Student: The target is a plasmid pRiA4b ORF-3 family protein from Paenibacillus, possibly just one domain of it.

Target sequence: MAVYLFKITNKHRKSIWRKIEIQETQTLGDFDKMIRESFGYEEDHLSEFYRGKVWSTTGYGEIEPGGKGRGANKKIKDLKLQRGDKLEYVYDFGESHISLIELMDIGVEQAGVTYPRVIEKNKQRNKYCEQCKSKGKKQVAVYNVYYFEAESLEQLCEPCMESIEEDIDATEIVY

Starting minibinder sequence: MKTFEEFLEEFAEAGNRGDLKEMKAVYEEAKAQGEILTEEEMLEAFKDFPKLNQDYVYKFFKKFQ

The two are predicted to dock like this:
Amino acid sequence: MAVYLFKITNKHRKSIWRKIEIQETQTLGDFDKMIRESFGYEEDHLSEFYRGKVWSTTGYGEIEPGGKGRGANKKIKDLKLQRGDKLEYVYDFGESHISLIELMDIGVEQAGVTYPRVIEKNKQRNKYCEQCKSKGKKQVAVYNVYYFEAESLEQLCEPCMESIEEDIDATEIVY
Amino acid sequence: MKTFEEFLEEFAEAGNRGDLKEMKAVYEEAKAQGEILTEEEMLEAFKDFPKLNQDYVYKFFKKFQ
Repeated sequence: MAVYLFKITNKHRKSIWRKIEIQETQTLGDFDKMIRESFGYEEDHLSEFYRGKVWSTTGYGEIEPGGKGRGANKKIKDLKLQRGDKLEYVYDFGESHISLIELMDIGVEQAGVTYPRVIEKNKQRNKYCEQCKSKGKKQVAVYNVYYFEAESLEQLCEPCMESIEEDIDATEIVY
Repeated sequence: MKTFEEFLEEFAEAGNRGDLKEMKAVYEEAKAQGEILTEEEMLEAFKDFPKLNQDYVYKFFKKFQ
């Protein structure tokens, strides 16, 4: 069974990328799940794959939360891709979080391997908890924290984020 | 003559089918009756009328701007 090796790159933060392997008989719904897991996208917005540029061309159909929708069941092999072919993917049609996708290679499945899978990612460049830093400690940040009242952002480790008693929005940092 | 809510319901039904042509037809019918709404107004309406994920509204306006 053929296995497709894709590189997915966050268009807005191009240093953030993953290489994934997906079987030819798996679907865009399976691919969507891998991208959401890779970039911290939740199950609250639609997504869509495009053979051309997002919004300027016709996509393969919307993918709904939970891997449903008219775009979810199209198989990878039915896209008829060749090495070097590119796709675009959008999550959240309001904010338009775009991933650039390139088919790097087509190979053969490995026995005993579960697909789809991430085989490589960007080098992690740690960010550090700003509150721990102010106390002379070095802790890797896990959350981007937005303070609604101050309208400001801070990067914190989990204990510091959990200690906050005012209204905030906390999202995991994608490395 | 259709109400604002009747237009939203038709728009939502078309959106959930992925039928952008029908969404546009509903929108233009509403516009012709003076019920035209901005993207912001439609998004706000669907917060309180959750028969359509707001992403379908965003897609509509990106496709038909």

Tutor: Every structure and change in binding discussed here is computed by a model, and none is measured.

Student: Is the E39I variant a better binder than the starting sequence?

Tutor: No, they are predicted to be on par. Position 39 lies in the binder's third helix, where neither glutamate nor isoleucine keeps in contact with the target. Elsewhere, binder K63 loses a hydrogen bond to the backbone of target T57, at no evident cost. The starting design remains the parent sequence.

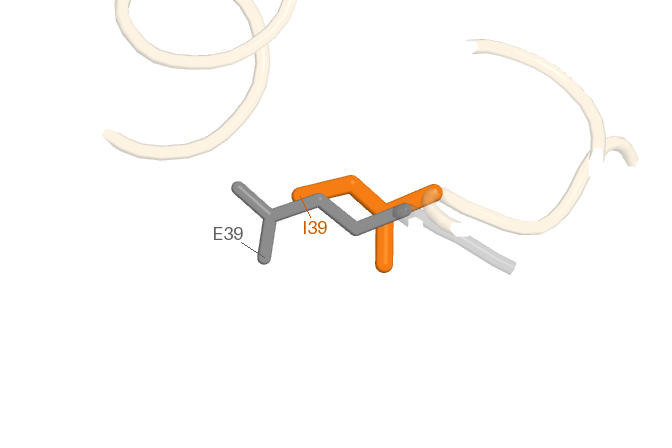
Close-up of E39I, with no target residue near enough to draw; throughout, old side chains are gray, new ones orange and target residues blue. Only one of the repeated predictions is pictured each time, with dashes for its possible hydrogen bonds; the discussion ignores those that don't recur across predictions.

Student: Describe the change in predicted affinity resulting from N16M/R17K/K59P.

Tutor: Predicted affinity falls steeply, and the model cannot place the binder with confidence. In the parent, N16 and R17 in the first helix hydrogen bond through their backbone to target R70. K59, in the fourth helix, forms salt bridges with target E48 and E62 and rests against W55, E62 and F93. Proline removes that charge and tends to disrupt helices, making it a plausible culprit, though the three substitutions cannot be separated here.

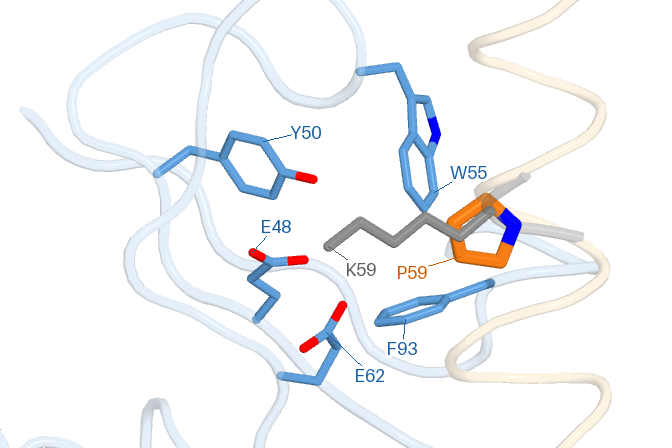
K59P laid onto the parent's pose, with target E48, Y50, W55, E62 and F93.

Student: Is D55R harmful or helpful?

Tutor: Very harmful, the prediction suggests, with no reliable binding pose left. Binder D55, in the fourth helix, hydrogen bonds to target H45 and to the backbone of L46 and F93, and nestles against all three. Target D92 is close by, so a positive charge might look attractive. But arginine is much longer and donates hydrogen bonds where aspartate accepts them, so it probably cannot reproduce this network.

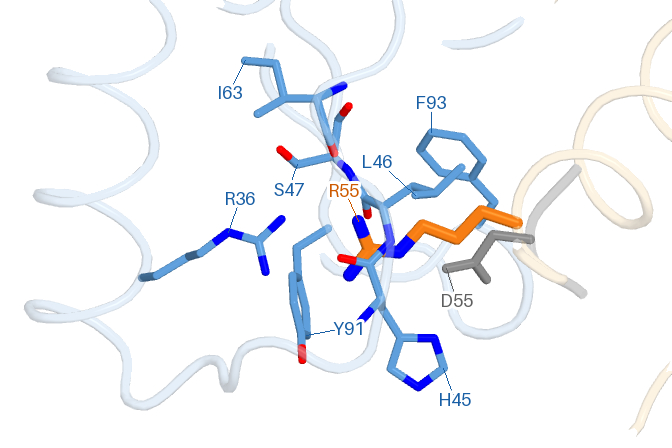
D55R laid onto the parent's pose, with nearby target residues including H45, L46 and F93.

Student: Does D55Y/Y56N/Y58I make the binder stick better to the target?

Tutor: No, it makes predicted binding worse, and the placement is uncertain. All three positions are in the fourth helix. Besides the D55 carboxylate, the binder gives up two rings: Y56, which lies against target L46 and E62 and hydrogen bonds to E64, and Y58, which covers target F93 and G94. Losing the aspartate may be enough, but this variant cannot apportion the blame.

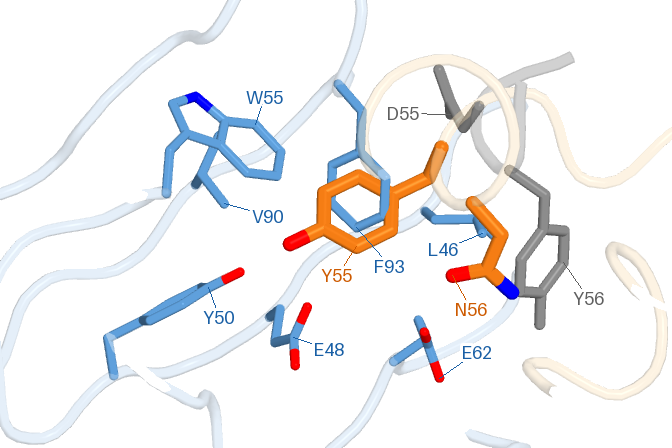
D55Y and Y56N laid onto the parent's pose, with target residues including L46, W55, E62 and F93.

Student: Does Y58H alone give a better binder than the parent sequence?

Tutor: No, the model puts them level. Histidine sits against target F93 and G94 just as tyrosine does. Glycine has no side chain and leaves its backbone accessible to a flat ring, and either ring seems to serve. The parent keeps Y58.

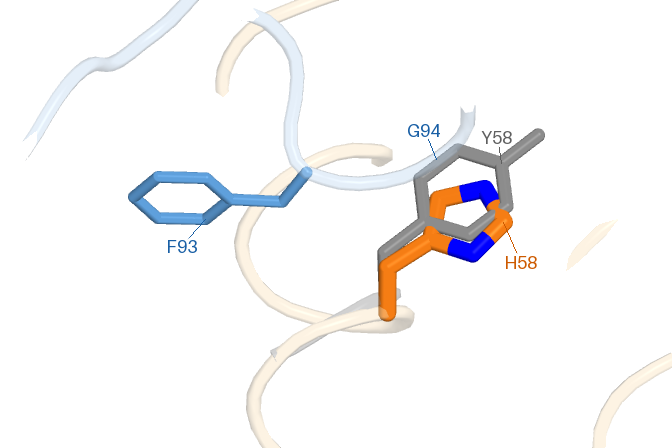
Y58H beside target F93 and G94.

Student: How does predicted affinity change with D55T?

Tutor: It drops sharply, and no convincing pose emerges. Threonine is small and polar, so the trouble at binder position 55 goes beyond excess bulk. A branched side chain with one hydroxyl probably cannot replace the carboxylate's hydrogen bonds to target H45 and the L46 and F93 backbone.

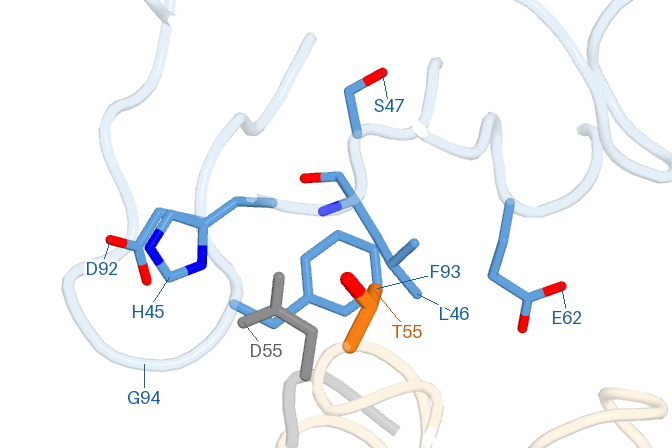
D55T laid onto the parent's pose, with target residues including H45, L46, D92 and F93.

Student: Does R17D help or harm?

Tutor: It apparently does great harm, leaving no trustworthy predicted pose. Binder R17 bonds to target R70 through its backbone, which aspartate also has, so the contacts do not explain the loss. The arginine side chain may help hold this part of the first helix in position, but that is a guess.

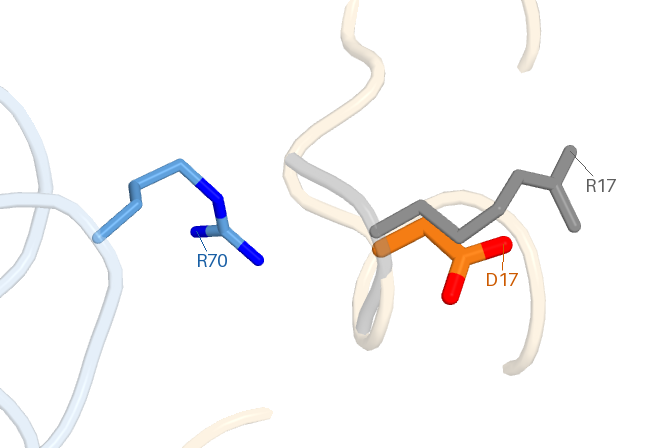
R17D laid onto the parent's pose, with target R70.

Student: Does E13N make the binder hold the target more tightly?

Tutor: Yes, it improves predicted binding. Neither residue at this first-helix position has a lasting contact with the target. The gains appear in the binder's fourth helix, where K51 forms a salt bridge with target D44, and both K51 and L52 settle against target H45. Removing a negative charge may subtly shift how the binder sits, although the link is unclear. This variant becomes the parent sequence.

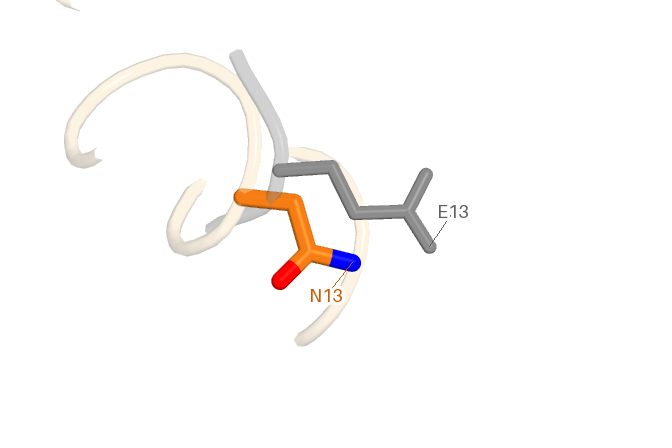
Close-up of E13N, with no target residue within drawing range.

Student: Is the L52T variant a better binder than this new parent?

Tutor: Yes, it is predicted to be the better binder. Leucine at this fourth-helix position touches target H45, L46 and P65, whereas threonine keeps only L46 and P65. A smaller, partly polar side chain may fit more comfortably beside that loop, though the contacts alone do not show why. L52T is carried forward with E13N.

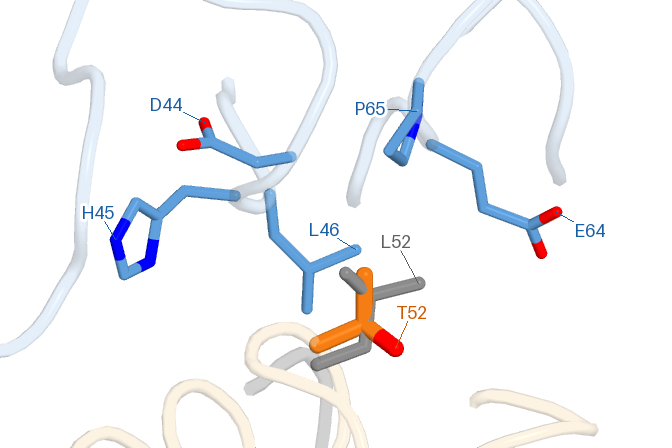
L52T with target D44, H45, L46, E64 and P65.

Student: What happens to predicted affinity with I36K/Y56S/Y58H?

Tutor: It rises. Binder position 36 is in a loop and makes no stable target contact before or after. At 56, serine only grazes target L46, where tyrosine leans on both L46 and E62. H58 preserves the contact with target F93 and G94. Meanwhile, binder K59 gains packing against target W55 and loses it against E62.

Y58H alone is neutral in the earlier parent, which hints at the other two substitutions or the combination, but none can be credited individually. All three enter the parent sequence.

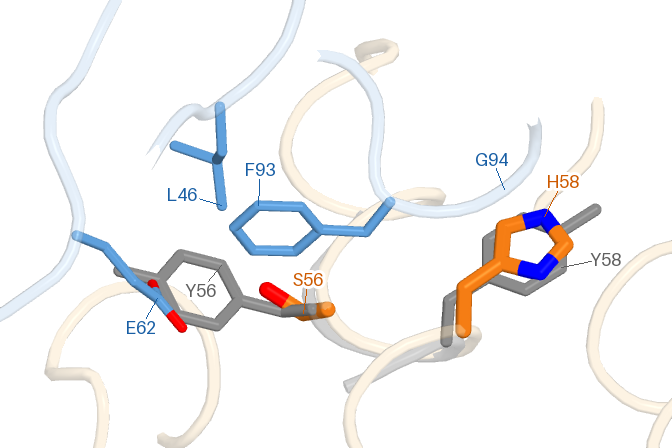
Y58H and Y56S with target L46, E62, F93 and G94.

Student: Is R17Y helpful or harmful?

Tutor: Severely harmful, according to the model, which no longer settles on a pose. The parent's backbone hydrogen bond to target R70 again offers little explanation. Since both a small acid and a large aromatic fare badly at binder position 17, arginine's positive charge or long, flexible shape may matter.

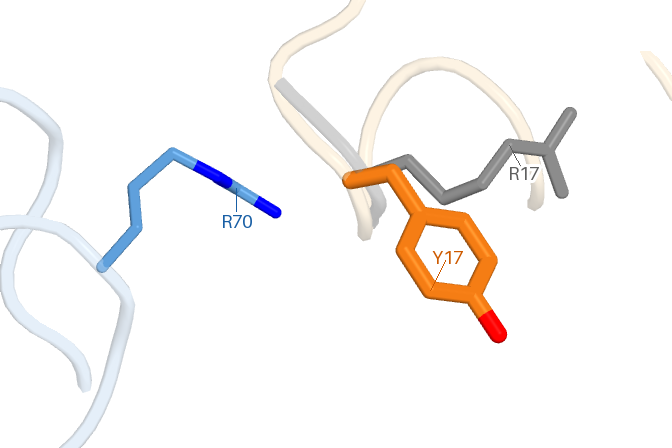
R17Y laid onto the parent's pose, with target R70.

Student: Does E5L/E28D/S56Y make the binder stick better?

Tutor: No, predicted binding gets worse. Binder positions 5 and 28, in the first and second helices, have no persistent target contacts in either form. Tyrosine at 56 regains its packing against target L46 and E62, but binder N16 and R17 both lose their backbone hydrogen bonds to target R70. That loss may account for the decline, though which substitution causes it is unresolved.

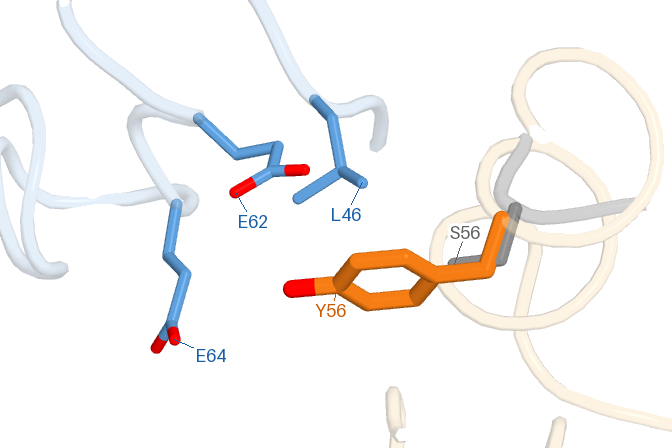
S56Y with target L46, E62 and E64.

Student: Is the E9Q/E39I/S56Y variant a better binder than the parent?

Tutor: No, they come out about equal in the prediction. Binder positions 9 and 39, in the first and third helices, stay out of regular contact with the target. Y56 again meets target L46 and E62, and now hydrogen bonds to R70, while binder K63 loses a hydrogen bond to the backbone of target S56. Tyrosine at 56 thus seems tolerable, but its extra contacts bring no net gain in this combination. The parent keeps serine.

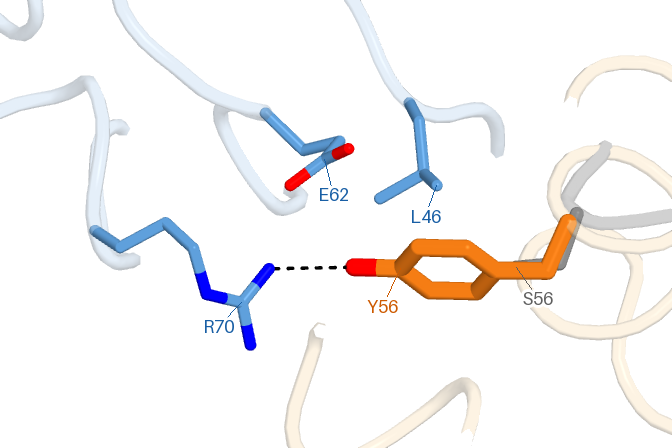
S56Y with target L46, E62 and R70.

Student: Describe what N16T does to predicted affinity.

Tutor: Predicted affinity falls. Binder N16 has a backbone hydrogen bond to target R70, and T16 makes no dependable contact at all. Threonine branches close to the main chain and may alter the local shape of the first helix enough to break that bond.

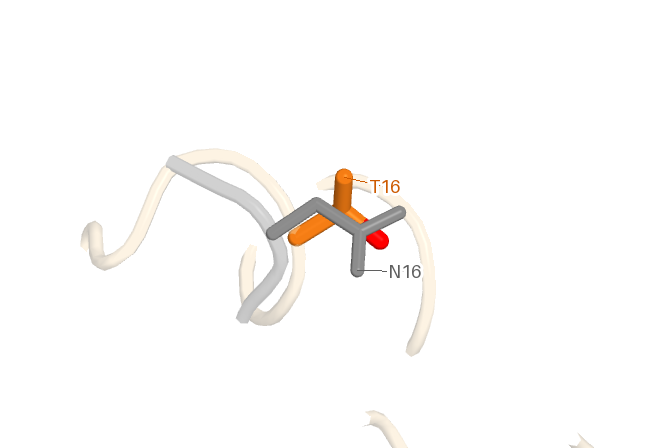
Close-up of N16T, with no target residue close enough to show.

Student: Is H58V harmful or helpful?

Tutor: Strongly harmful, it appears, and the predicted pose becomes unreliable. Binder H58 lays a ring against target F93 and G94. Valine is short, branched and less comfortable in a helix, so it probably cannot cover the same surface. Hydrophobicity alone does not seem sufficient there.

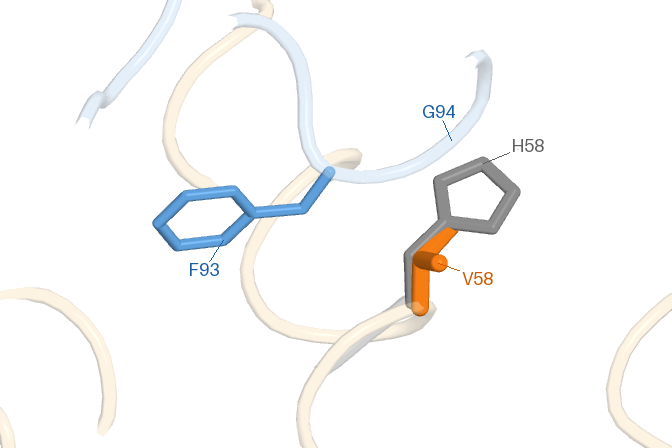
H58V laid onto the parent's pose, with target F93 and G94.

Student: Does H58Y make the binder stick better to the target?

Tutor: No, predicted binding stays roughly where it is. Tyrosine takes over histidine's contacts with target F93 and G94. The two rings are now interchangeable in two different backgrounds, which suggests that their flat shape is what counts. The parent keeps H58.

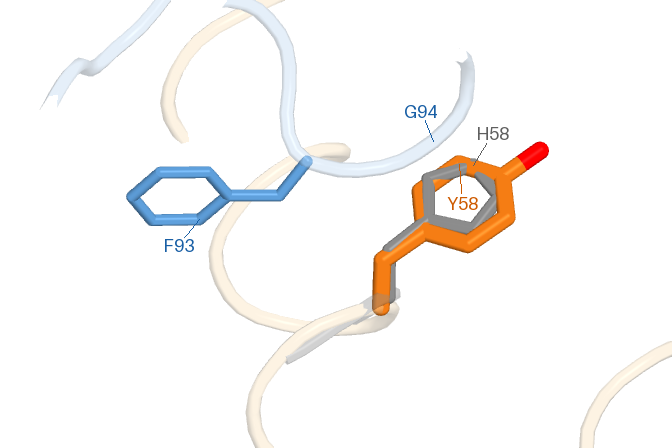
H58Y beside target F93 and G94.

Student: Which design comes out best overall?

Tutor: The one carrying E13N/I36K/L52T/Y56S/Y58H. It is predicted to bind far better than the starting design, with a confidently modelled interface.

Final sequence: MKTFEEFLEEFANAGNRGDLKEMKAVYEEAKAQGEKLTEEEMLEAFKDFPKTNQDSVHKFFKKFQ

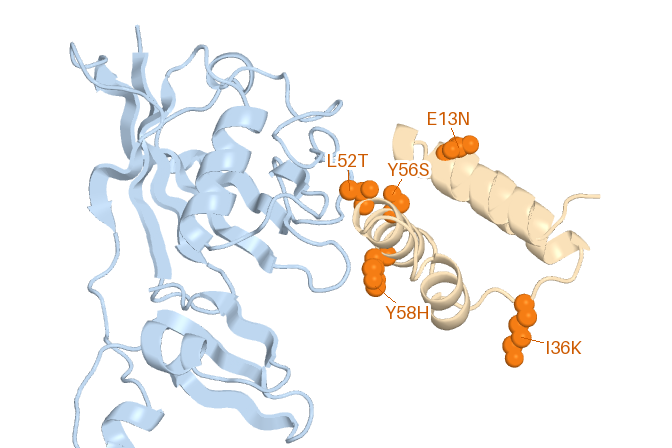
The whole final complex, with the target pale blue, the binder pale orange and side chains that differ from the start as orange spheres.

Student: What does this target want from a binder?

Tutor: The predictions favor a helix, here the fourth, lying across a surface made mostly of target loops. At its center they favor aspartate at binder position 55, hydrogen bonding to target H45 and the L46 and F93 backbone, and a ring at 58, histidine or tyrosine, against target F93 and G94.

Lysines surround that core. Binder K51 pairs with target D44, K59 pairs with target E48 and E62, and K59, K62 and K63 all rest on target W55, though none of these lysines is tested alone. Threonine is preferred to leucine at binder position 52, beside target L46 and P65, and serine suffices at 56. In the first helix, the predictions favor keeping N16 and R17, whose backbone holds target R70, and asparagine over glutamate at 13, despite its lack of direct contact.

They argue against replacing binder D55, N16 or R17, against valine at 58, and, less certainly, against proline in the binding helix. They also caution against assuming that more contact means tighter binding, since smaller side chains at 52 and 56 belong to the best-scoring design.